Q: How does a binder hold a surface that mixes acidic side chains, clustered arginines and a greasy stretch of helix? That is the problem posed by this site on a DUF3006 domain-containing protein from Halobacteria. The binder is a nanobody, and numbering runs sequentially along each chain, with no antibody scheme.

Target: MSATYTAVLDRIVDGETAVLLLEEDESVREERTVPVADLPEAGRHEGAVFELEVTEDSILEATYRPDAERERRERMQDRFDDLSERLSDE

Starting nanobody: EVQLVESGGGLVQPGGSLTLSCAASGFTELPLILAWYRQAPGKKRELVAIVYLGREEYYMDSVKGRFTISRDNAKNSVYLQMNSLRAEDTAVYYCAAGLWGKGPLGYWGQGTLVTVSS

Folding the sequences together gives this model.
């Protein structure tokens, strides 16, 4: 039985192991690790956004999503602007 | 209990550098947003920089190119490297954190004083 999640690459340990944070409903559901060599080369960087197909025990497929990565950056810029404006009202 | 503890503040000369650290504890989930704010005497608190869980960094205009925010999710810590410091950077610096969602950040540290003076 498999499910699909959005994940972000948090860090690469010892140049060999990628730590992915699986997201669900605006929360981190869990961490998963994979050999960095198993990921698409274009997505081997911190902050890369993936679509993962997973089972309880393994990752079946990882698809790098540069479009989702760009959209996330844009949303965070908006978040920054909002947080800046809220403090001016204190 | 959630705690944010800042350290690294002090007195530094203009043009100097300083690194602030903030250790976060008590979170059951990794914070989506870790941030540094500052408040100078007689001024409103202002957002200096944020770093998102996926390592996206955003800065207020006056510190771009001089300050670098970073986070270590394994240690649940956030840092602010401050270079080319100026007198106007003098303030109490606060670490703040927020989880997923919208609205103001919900968790705040006690602050650490940075004084830039010759």
């Amino acid at each position: 039985m498999s499910a699909t999640y959005t994940a972000v690459l948090d860090r690469i340990v010892d140049g060999e192991t990628a730590v992915l944070l699986l997201e669900e409903d605006e929360s981190v559901r869990e961490e998963r690790t994979v050999p960095v060599a198993d990921l698409p080369e274009a997505g081997r960087h911190e902050g890369a956004v993936f679509e993962l197909e997973v089972t309880e025990d393994s990752i079946l497929e990882a698809t790098y999503r540069p479009d989702a990565e760009r959209e996330r950056r844009e949303r965070m810029q908006d978040r920054f602007d909002d947080l800046s404006e809220r403090l001016s009202d204190e | 209990e959630v705690q944010l503890v800042e350290s690294g503040g002090g007195l530094v000369q203009p043009g100097g550098s300083l690194t602030l650290s903030c250790a976060a504890s008590g979170f059951t989930e990794l914070p989506l947003i870790l941030a540094w704010y500052r408040q100078a005497p007689g001024k409103k608190r202002e957002l200096v920089a944020i770093v998102y869980l996926g390592r996206e960094e955003y800065y207020m205009d006056s510190v771009k190119g001089r300050f670098t925010i970073s986070r270590d999710n394994a240690k649940n810590s956030v840092y602010l490297q401050m270079n080319s410091l100026r007198a106007e950077d003098t303030a109490v610096y606060y670490c703040a954190a927020g989880l997923w969602g919208k609205g103001p950040l919900g968790y705040w540290g006690q602050g650490t004083l940075v004084t830039v003076s010759s």

A: It has to cover the hydrophobic groups without burying a charge that lacks a partner. Every structure and effect here comes from comparing computed models of the interface, not from measurement. Each step is judged against the incumbent, the best design so far.

Q: The binder's Leu53, in CDR2, rests on target Leu21 and Val28, and its Trp100, in CDR3, on target Glu23, Glu26 and Ser27. With tyrosine in place of Leu53 and proline in place of Trp100, would binding suffer?

A: No, predicted binding improves, and this becomes the incumbent. Tyr53 hydrogen-bonds to the target's Glu23 and Glu26 backbone, while Pro100 lies against target Glu26 and Ser27. Tyrosine seems to take over some of the tryptophan's contacts, though neither change can be credited alone.

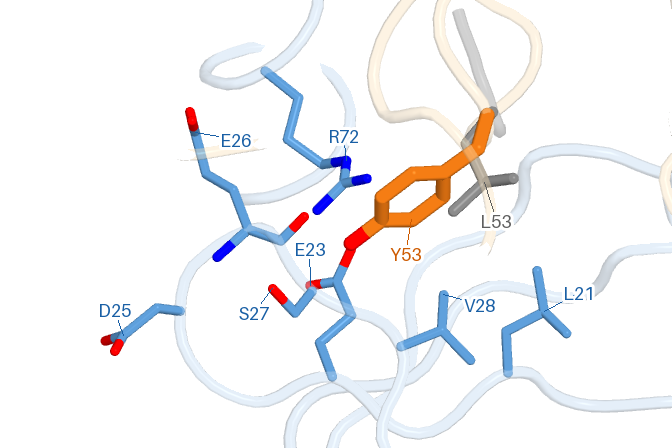
Tyrosine (orange) in place of Leu53 (gray), with target Leu21, Glu23, Glu26 and Val28 in blue. Throughout, dashed lines are the polar contacts of just the one model drawn; some don't hold up in repeat predictions, and the text doesn't count them.

Q: Binder Glu29 grazes target Ser27, and binder Gly54 grazes target Val8, Gly47 and Arg72. Binder Tyr58 lies along the target's helix at Arg73, Met76, Gln77 and Phe80. How's binding affected by isoleucine in place of both Glu29 and Gly54, with histidine in place of Tyr58?

A: Very negatively, in the prediction. No reliable binding arrangement emerges, so the contacts cannot say which change is responsible.

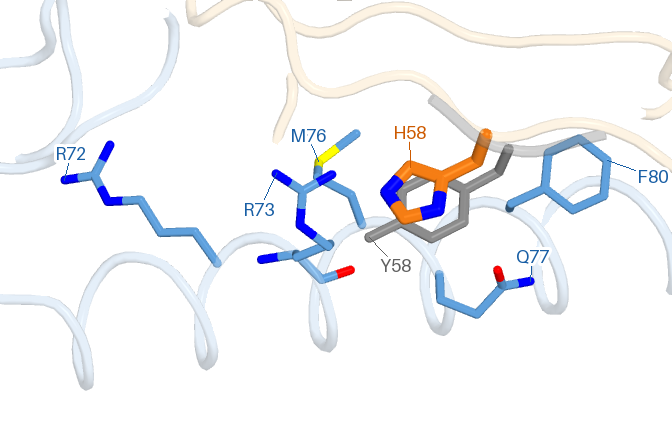
Histidine in place of Tyr58, with target Arg73, Met76, Gln77 and Phe80.

Q: Arg55 in CDR2 forms salt bridges with target Asp10 and Glu46. Could you help me understand how glycine in place of Arg55 affects recognition?

A: Predicted recognition suffers. Glycine makes no lasting contact, and the likely cost is the loss of both salt bridges and a hydrogen bond to the target's Asp10 backbone.

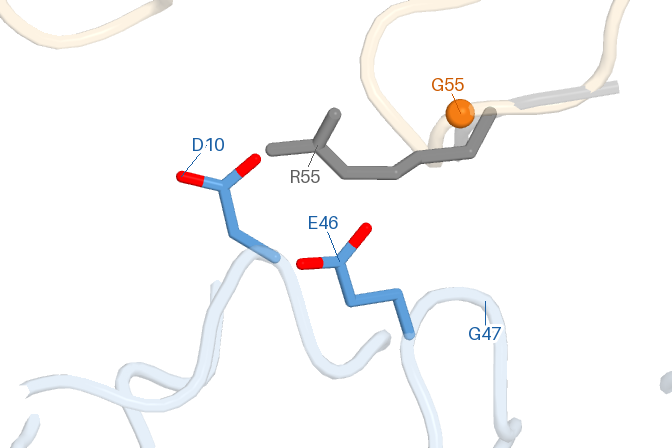
Glycine in place of Arg55, with target Asp10, Glu46 and Gly47.

Q: Besides that arginine, take binder Leu32, which brushes target Glu26 and Arg79, and binder Tyr59, which brushes target Phe80. Should tyrosine in place of Leu32, with valine in place of both Arg55 and Tyr59, go into affinity maturation?

A: No; the set is predicted to undermine binding severely, and the nanobody cannot be placed with confidence. Valine cannot make arginine's salt bridges, but the other changes may contribute too.

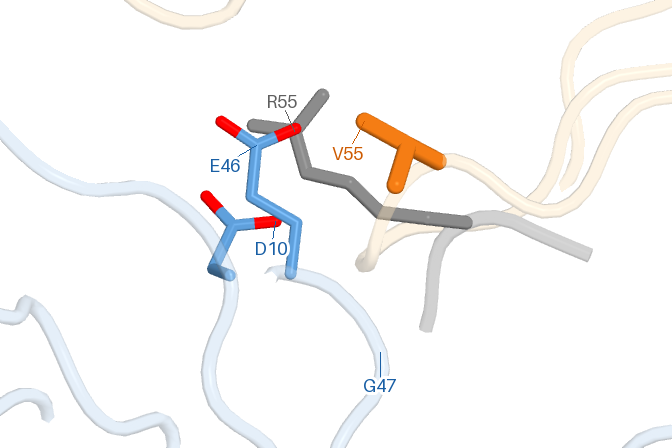
Valine in place of Arg55, with target Asp10, Glu46 and Gly47.

Q: Binder Tyr58 both covers the helix and hydrogen-bonds to the backbone of target Arg73. With leucine in place of Tyr58, would binding suffer?

A: No, it is expected to hold steady, and the incumbent stays. Leucine loses the hydrogen bond but still covers target Met76, Gln77 and Phe80, suggesting that hydrophobic packing is this position's main job.

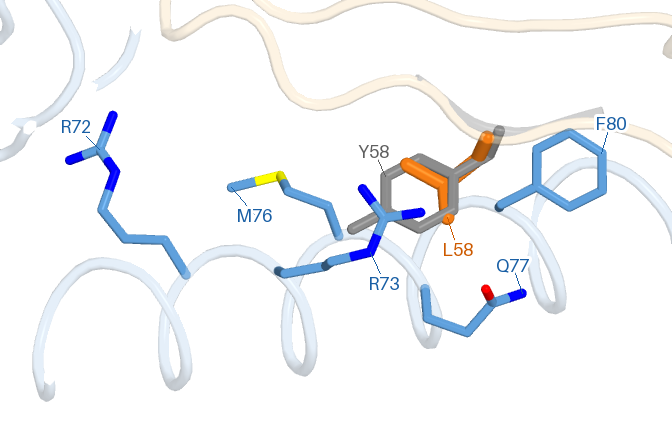
Leucine in place of Tyr58, with target Arg73, Met76, Gln77 and Phe80.

Q: In CDR2, Tyr52 leans on target Met76, Tyr53 bonds to target Glu23 and Glu26, and Glu56 pairs with target Arg72. How's binding affected by serine in place of Tyr52, phenylalanine in place of Tyr53 and valine in place of Glu56?

A: Predicted binding falls sharply, with no dependable structure to inspect. Phenylalanine lacks the bonding hydroxyl and valine the charge, but the three effects cannot be separated here.

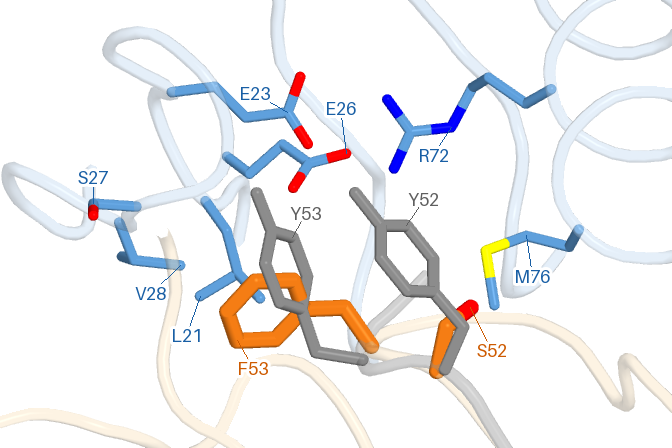
Phenylalanine in place of Tyr53 and serine in place of Tyr52, laid onto the earlier design's pose, with target Glu23, Glu26 and Met76.

Q: Binder Tyr53 faces target Glu23, and binder Glu56 reaches target Arg72, Arg73 and Met76. I wonder what arginine in place of Tyr53 and aspartate in place of Glu56 do to recognition.

A: Modelled recognition looks essentially the same, so neither is kept. Arg53 forms a salt bridge with target Glu23 and retains the backbone bond to Glu26, but approaches the target's positive Arg72. The shorter Asp56 touches only target Arg73. Gains and losses may cancel.

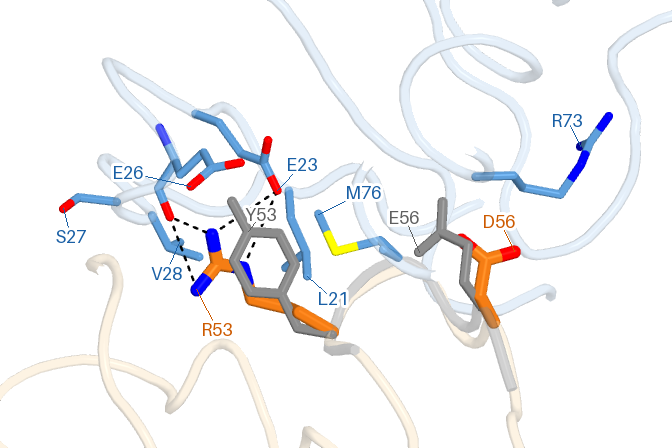
Arginine in place of Tyr53 and aspartate in place of Glu56, with target Glu23, Glu26 and Arg73.

Q: In CDR1, Glu29 and Leu32 only skim the target, while binder Tyr58 sits on the helix. Should histidine in place of Glu29, tryptophan in place of Leu32 and isoleucine in place of Tyr58 go into maturation?

A: Optional; predicted binding seems unaffected, and the incumbent stands. Trp32 bonds to the backbone of target Glu26 as binder Tyr53 lets go of it, which looks like an even trade. Ile58 covers the same helix residues as leucine does, and His29 stays peripheral.

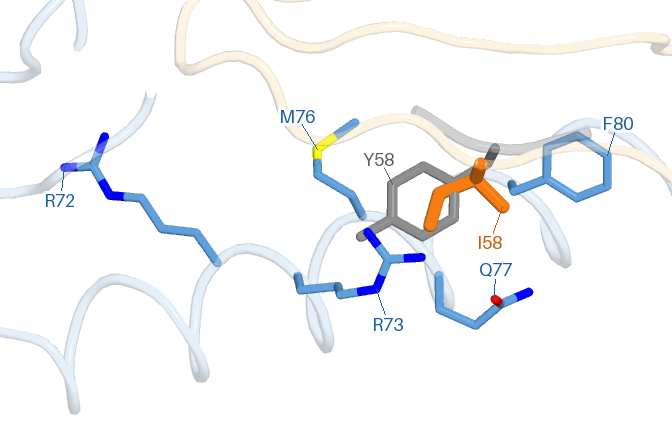
Isoleucine in place of Tyr58, with target Met76, Gln77 and Phe80.

Q: Binder Tyr53 nestles against target Glu23, Glu26 and Val28. With proline in place of Tyr53, would binding suffer?

A: Yes, it is predicted to. Proline touches only target Val28, and binder Arg55 loses its salt bridge to target Glu46. Proline probably lacks the reach, and may also reshape the loop.

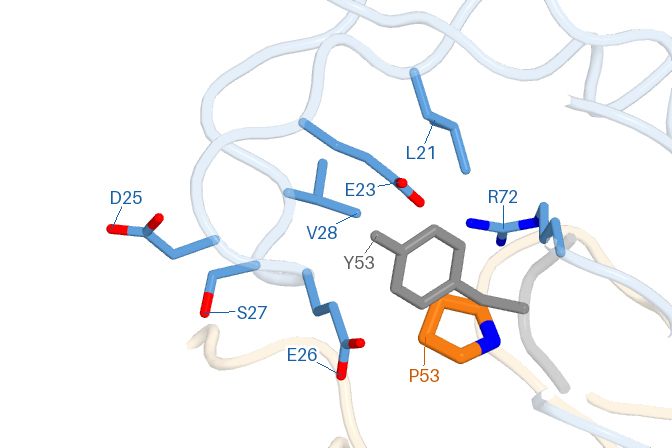
Proline in place of Tyr53, with target Glu23, Glu26 and Val28.

Q: That tyrosine makes two hydrogen bonds to the target, and Pro104 in CDR3 rests on target Arg86. How's binding affected by phenylalanine in place of Tyr53 and asparagine in place of Pro104?

A: It isn't, really, in the prediction, so the incumbent remains. Phe53 keeps the packing without the hydrogen bonds, and Asn104 only brushes target Leu83 and Arg86. The ring at 53 may matter more than its hydroxyl.

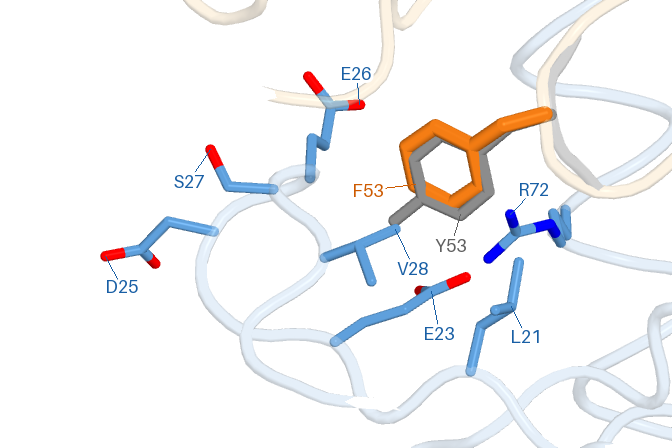
Phenylalanine in place of Tyr53, with target Glu23, Glu26 and Val28.

Q: Gly54 in CDR2 makes only glancing contact with target Val8, Gly47 and Arg72. Can you explain the effect of asparagine in place of Gly54 on recognition?

A: Predicted recognition suffers badly, and no trustworthy complex forms in the model. Contacts cannot explain this, but there may be no room for a side chain, or the turn may need backbone angles that favor glycine.

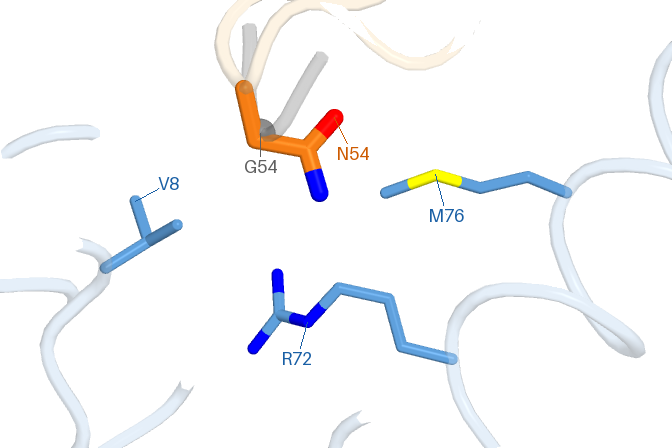
Asparagine in place of Gly54, with target Val8, Arg72 and Met76.

Q: That same glycine lies near target Arg72. Should aspartate in place of Gly54 go into maturation?

A: No; it is predicted to undermine binding greatly, again leaving the placement uncertain. A nearby opposite charge is apparently no compensation. Isoleucine here also belongs to a poorly ranked set, which fits a need for glycine.

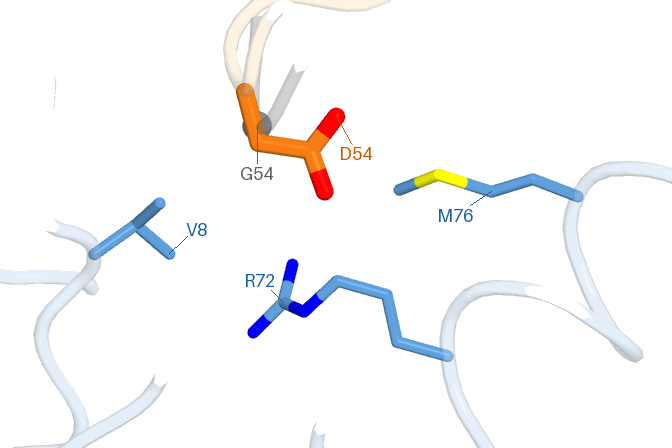
Aspartate in place of Gly54, with target Val8, Arg72 and Met76.

Q: Binder Tyr52 leans on target Met76. If serine in place of Tyr52 were the only change, would binding suffer?

A: No, predicted binding actually improves greatly, making this the incumbent. Serine hardly reaches Met76, but binder Ile50 now meets target Met76 and Arg79, and binder Tyr58 bonds to target Gln77 instead of Arg73. The rigid ring may have obstructed closer seating. The earlier set containing this serine presumably falls through its other changes or their combination.

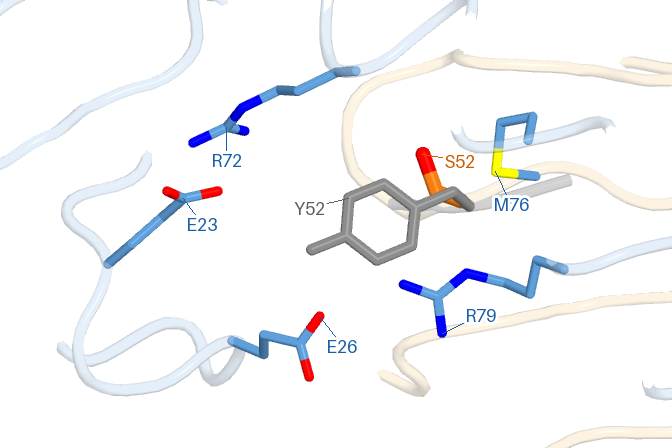
Serine in place of Tyr52, with target Glu26, Arg72, Met76 and Arg79.

Q: Binder Glu56 lies against target Arg72, Arg73 and Met76, and binder Pro104 against target Arg86. How's binding affected by lysine in place of Glu56 and glutamine in place of Pro104?

A: Very negatively, as modelled. The nanobody docks differently, with Lys56 just grazing target Phe80 and Gln104 grazing target Arg79. Repulsion between lysine and the target's arginines is plausible, though that change is not isolated.

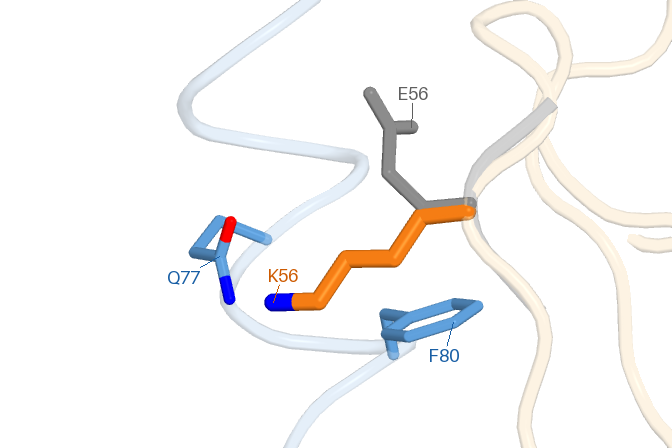
Lysine in place of Glu56, with the old binder laid onto the new pose, near target Gln77 and Phe80.

Q: Binder Tyr53 still bonds to target Glu23 and Glu26. I wonder how aspartate in place of Tyr53 affects recognition.

A: Computed recognition suffers heavily. Aspartate gives up the ring's contacts and puts a negative charge beside target Glu23, so repulsion probably compounds the lost packing.

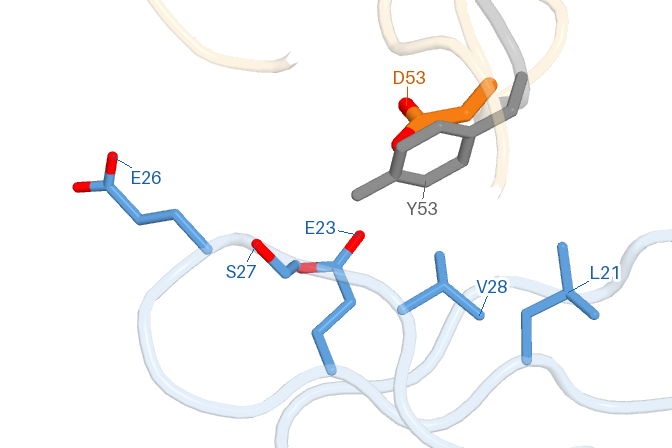
Aspartate in place of Tyr53, with target Glu23, Glu26 and Val28.

Q: Ile33 in CDR1 touches target Met76 and Arg79, while binder Tyr53 and Glu56 face the target's glutamates and arginines respectively. Should tryptophan in place of Ile33, glutamine in place of Tyr53 and phenylalanine in place of Glu56 go into maturation?

A: No; expected binding drops steeply, and the model settles on no convincing arrangement. Two new rings might crowd the helix while a useful one is lost, but that is conjecture.

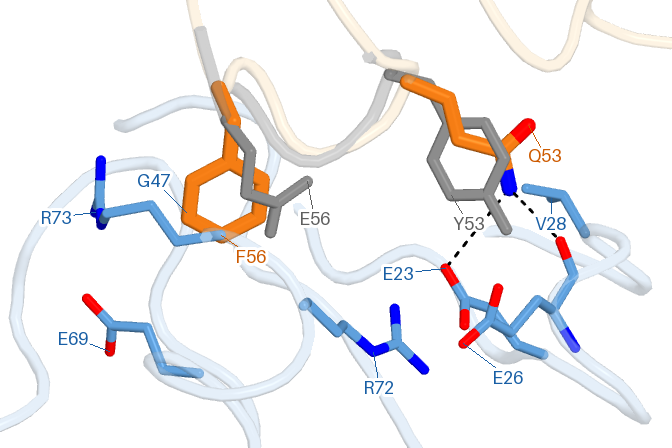
Glutamine in place of Tyr53 and phenylalanine in place of Glu56, with target Glu23, Glu26, Arg72 and Arg73.

Q: Binder Ile50 meets target Met76, Arg79 and Phe80, and Leu105 in CDR3 meets target Leu83. With valine in place of Ile50 and phenylalanine in place of Leu105, would binding suffer?

A: Yes, severely, according to the prediction. Val50 no longer reaches target Arg79, Phe105 stays on target Leu83, and binder Leu32 and Tyr53 both lose target Glu26. Resizing these hydrophobic side chains may shift how the binder sits, though either change could be the cause.

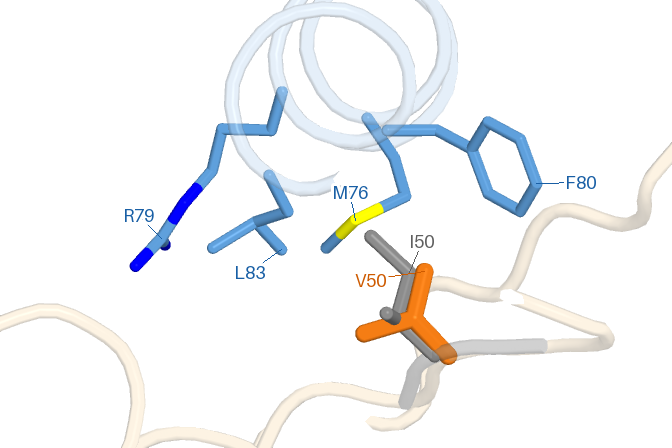
Valine in place of Ile50, with target Met76, Arg79, Phe80 and Leu83.

Q: Binder Ile33 contacts target Met76 and Arg79, whereas Val51 and Glu57 in CDR2 scarcely reach that methionine. How's binding affected by methionine in place of Ile33, serine in place of Val51 and aspartate in place of Glu57?

A: The predicted effect is strongly negative, and the binder sits differently. Met33 adds contacts with target Phe80 and Leu83, while Ser51 and Asp57 make no consistent ones. The contacts don't explain the loss; perhaps Val51 supports the loop from within.

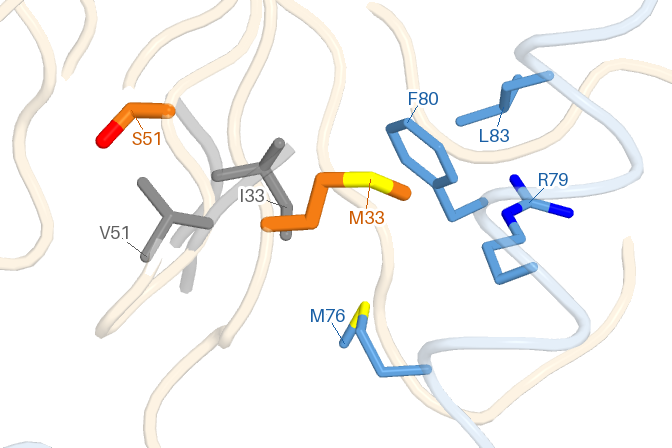
Methionine in place of Ile33 and serine in place of Val51, with target Met76, Arg79, Phe80 and Leu83.

Q: Binder Ser52 skims target Met76, and Gly98 and Lys102 in CDR3 have no regular target partner. Could you help me understand how recognition responds to arginine in place of Ser52, glutamine in place of Gly98 and aspartate in place of Lys102?

A: Predicted recognition improves, and all three enter the incumbent. Arg52 lies on target Met76 and forms a salt bridge with Glu26, despite the target's nearby Arg72 and Arg79. Its flexible chain may fit where a ring fits poorly. The backbones of binder Asp102 and Gly103 bond to target Arg86, and binder Gln98 brushes target Leu83. No single change can claim the gain.

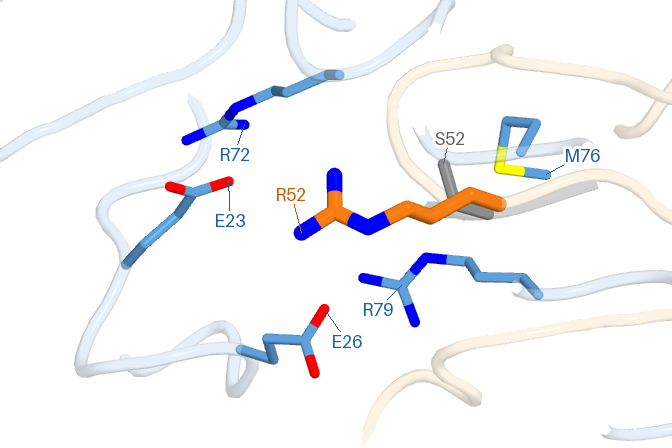
Arginine in place of Ser52, with target Glu26, Arg72, Met76 and Arg79.

Q: Which design ranks best overall?

A: This incumbent, which ranks far above the start and has a confidently predicted interface. Relative to the start, it carries arginine in place of Tyr52, tyrosine in place of Leu53, glutamine in place of Gly98, proline in place of Trp100 and aspartate in place of Lys102.

Its sequence: EVQLVESGGGLVQPGGSLTLSCAASGFTELPLILAWYRQAPGKKRELVAIVRYGREEYYMDSVKGRFTISRDNAKNSVYLQMNSLRAEDTAVYYCAAQLPGDGPLGYWGQGTLVTVSS

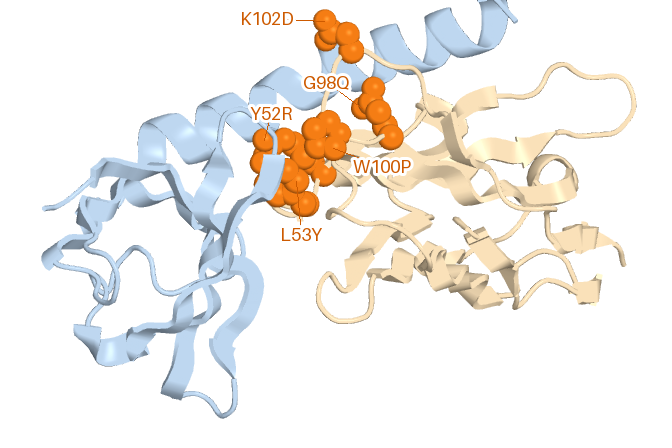
The whole final complex, with the target pale blue, the binder pale orange and side chains that differ from the start as orange spheres.

Q: What does this target want from a binder?

A: The predictions favor an interface carried largely by CDR2. At binder position 53 they favor a large side chain that reaches target Glu23 and Glu26: tyrosine, with phenylalanine or arginine tolerated in some combinations. They favor glycine at 54, and arginine at 55 to pair with target Asp10 and Glu46. At 52, serine does far better than tyrosine, and arginine does better still alongside the CDR3 changes.

Along the target's helix they favor hydrophobic cover, with binder Leu47, Ile50 and Leu105 spread over target Met76, Phe80 and Leu83, and tyrosine, leucine or isoleucine at binder position 58. Every well-ranked design keeps an acid at 56 near the target's arginines. In the best model, the CDR3 backbone also holds target Arg86, and framework residues cover target Leu87.

The predictions argue against a side chain at binder position 54, aspartate or proline at 53, and losing Arg55. Less certainly, since these changes come only in groups, they also disfavor replacing binder Ile33, shortening Ile50 or giving up the acid at 56.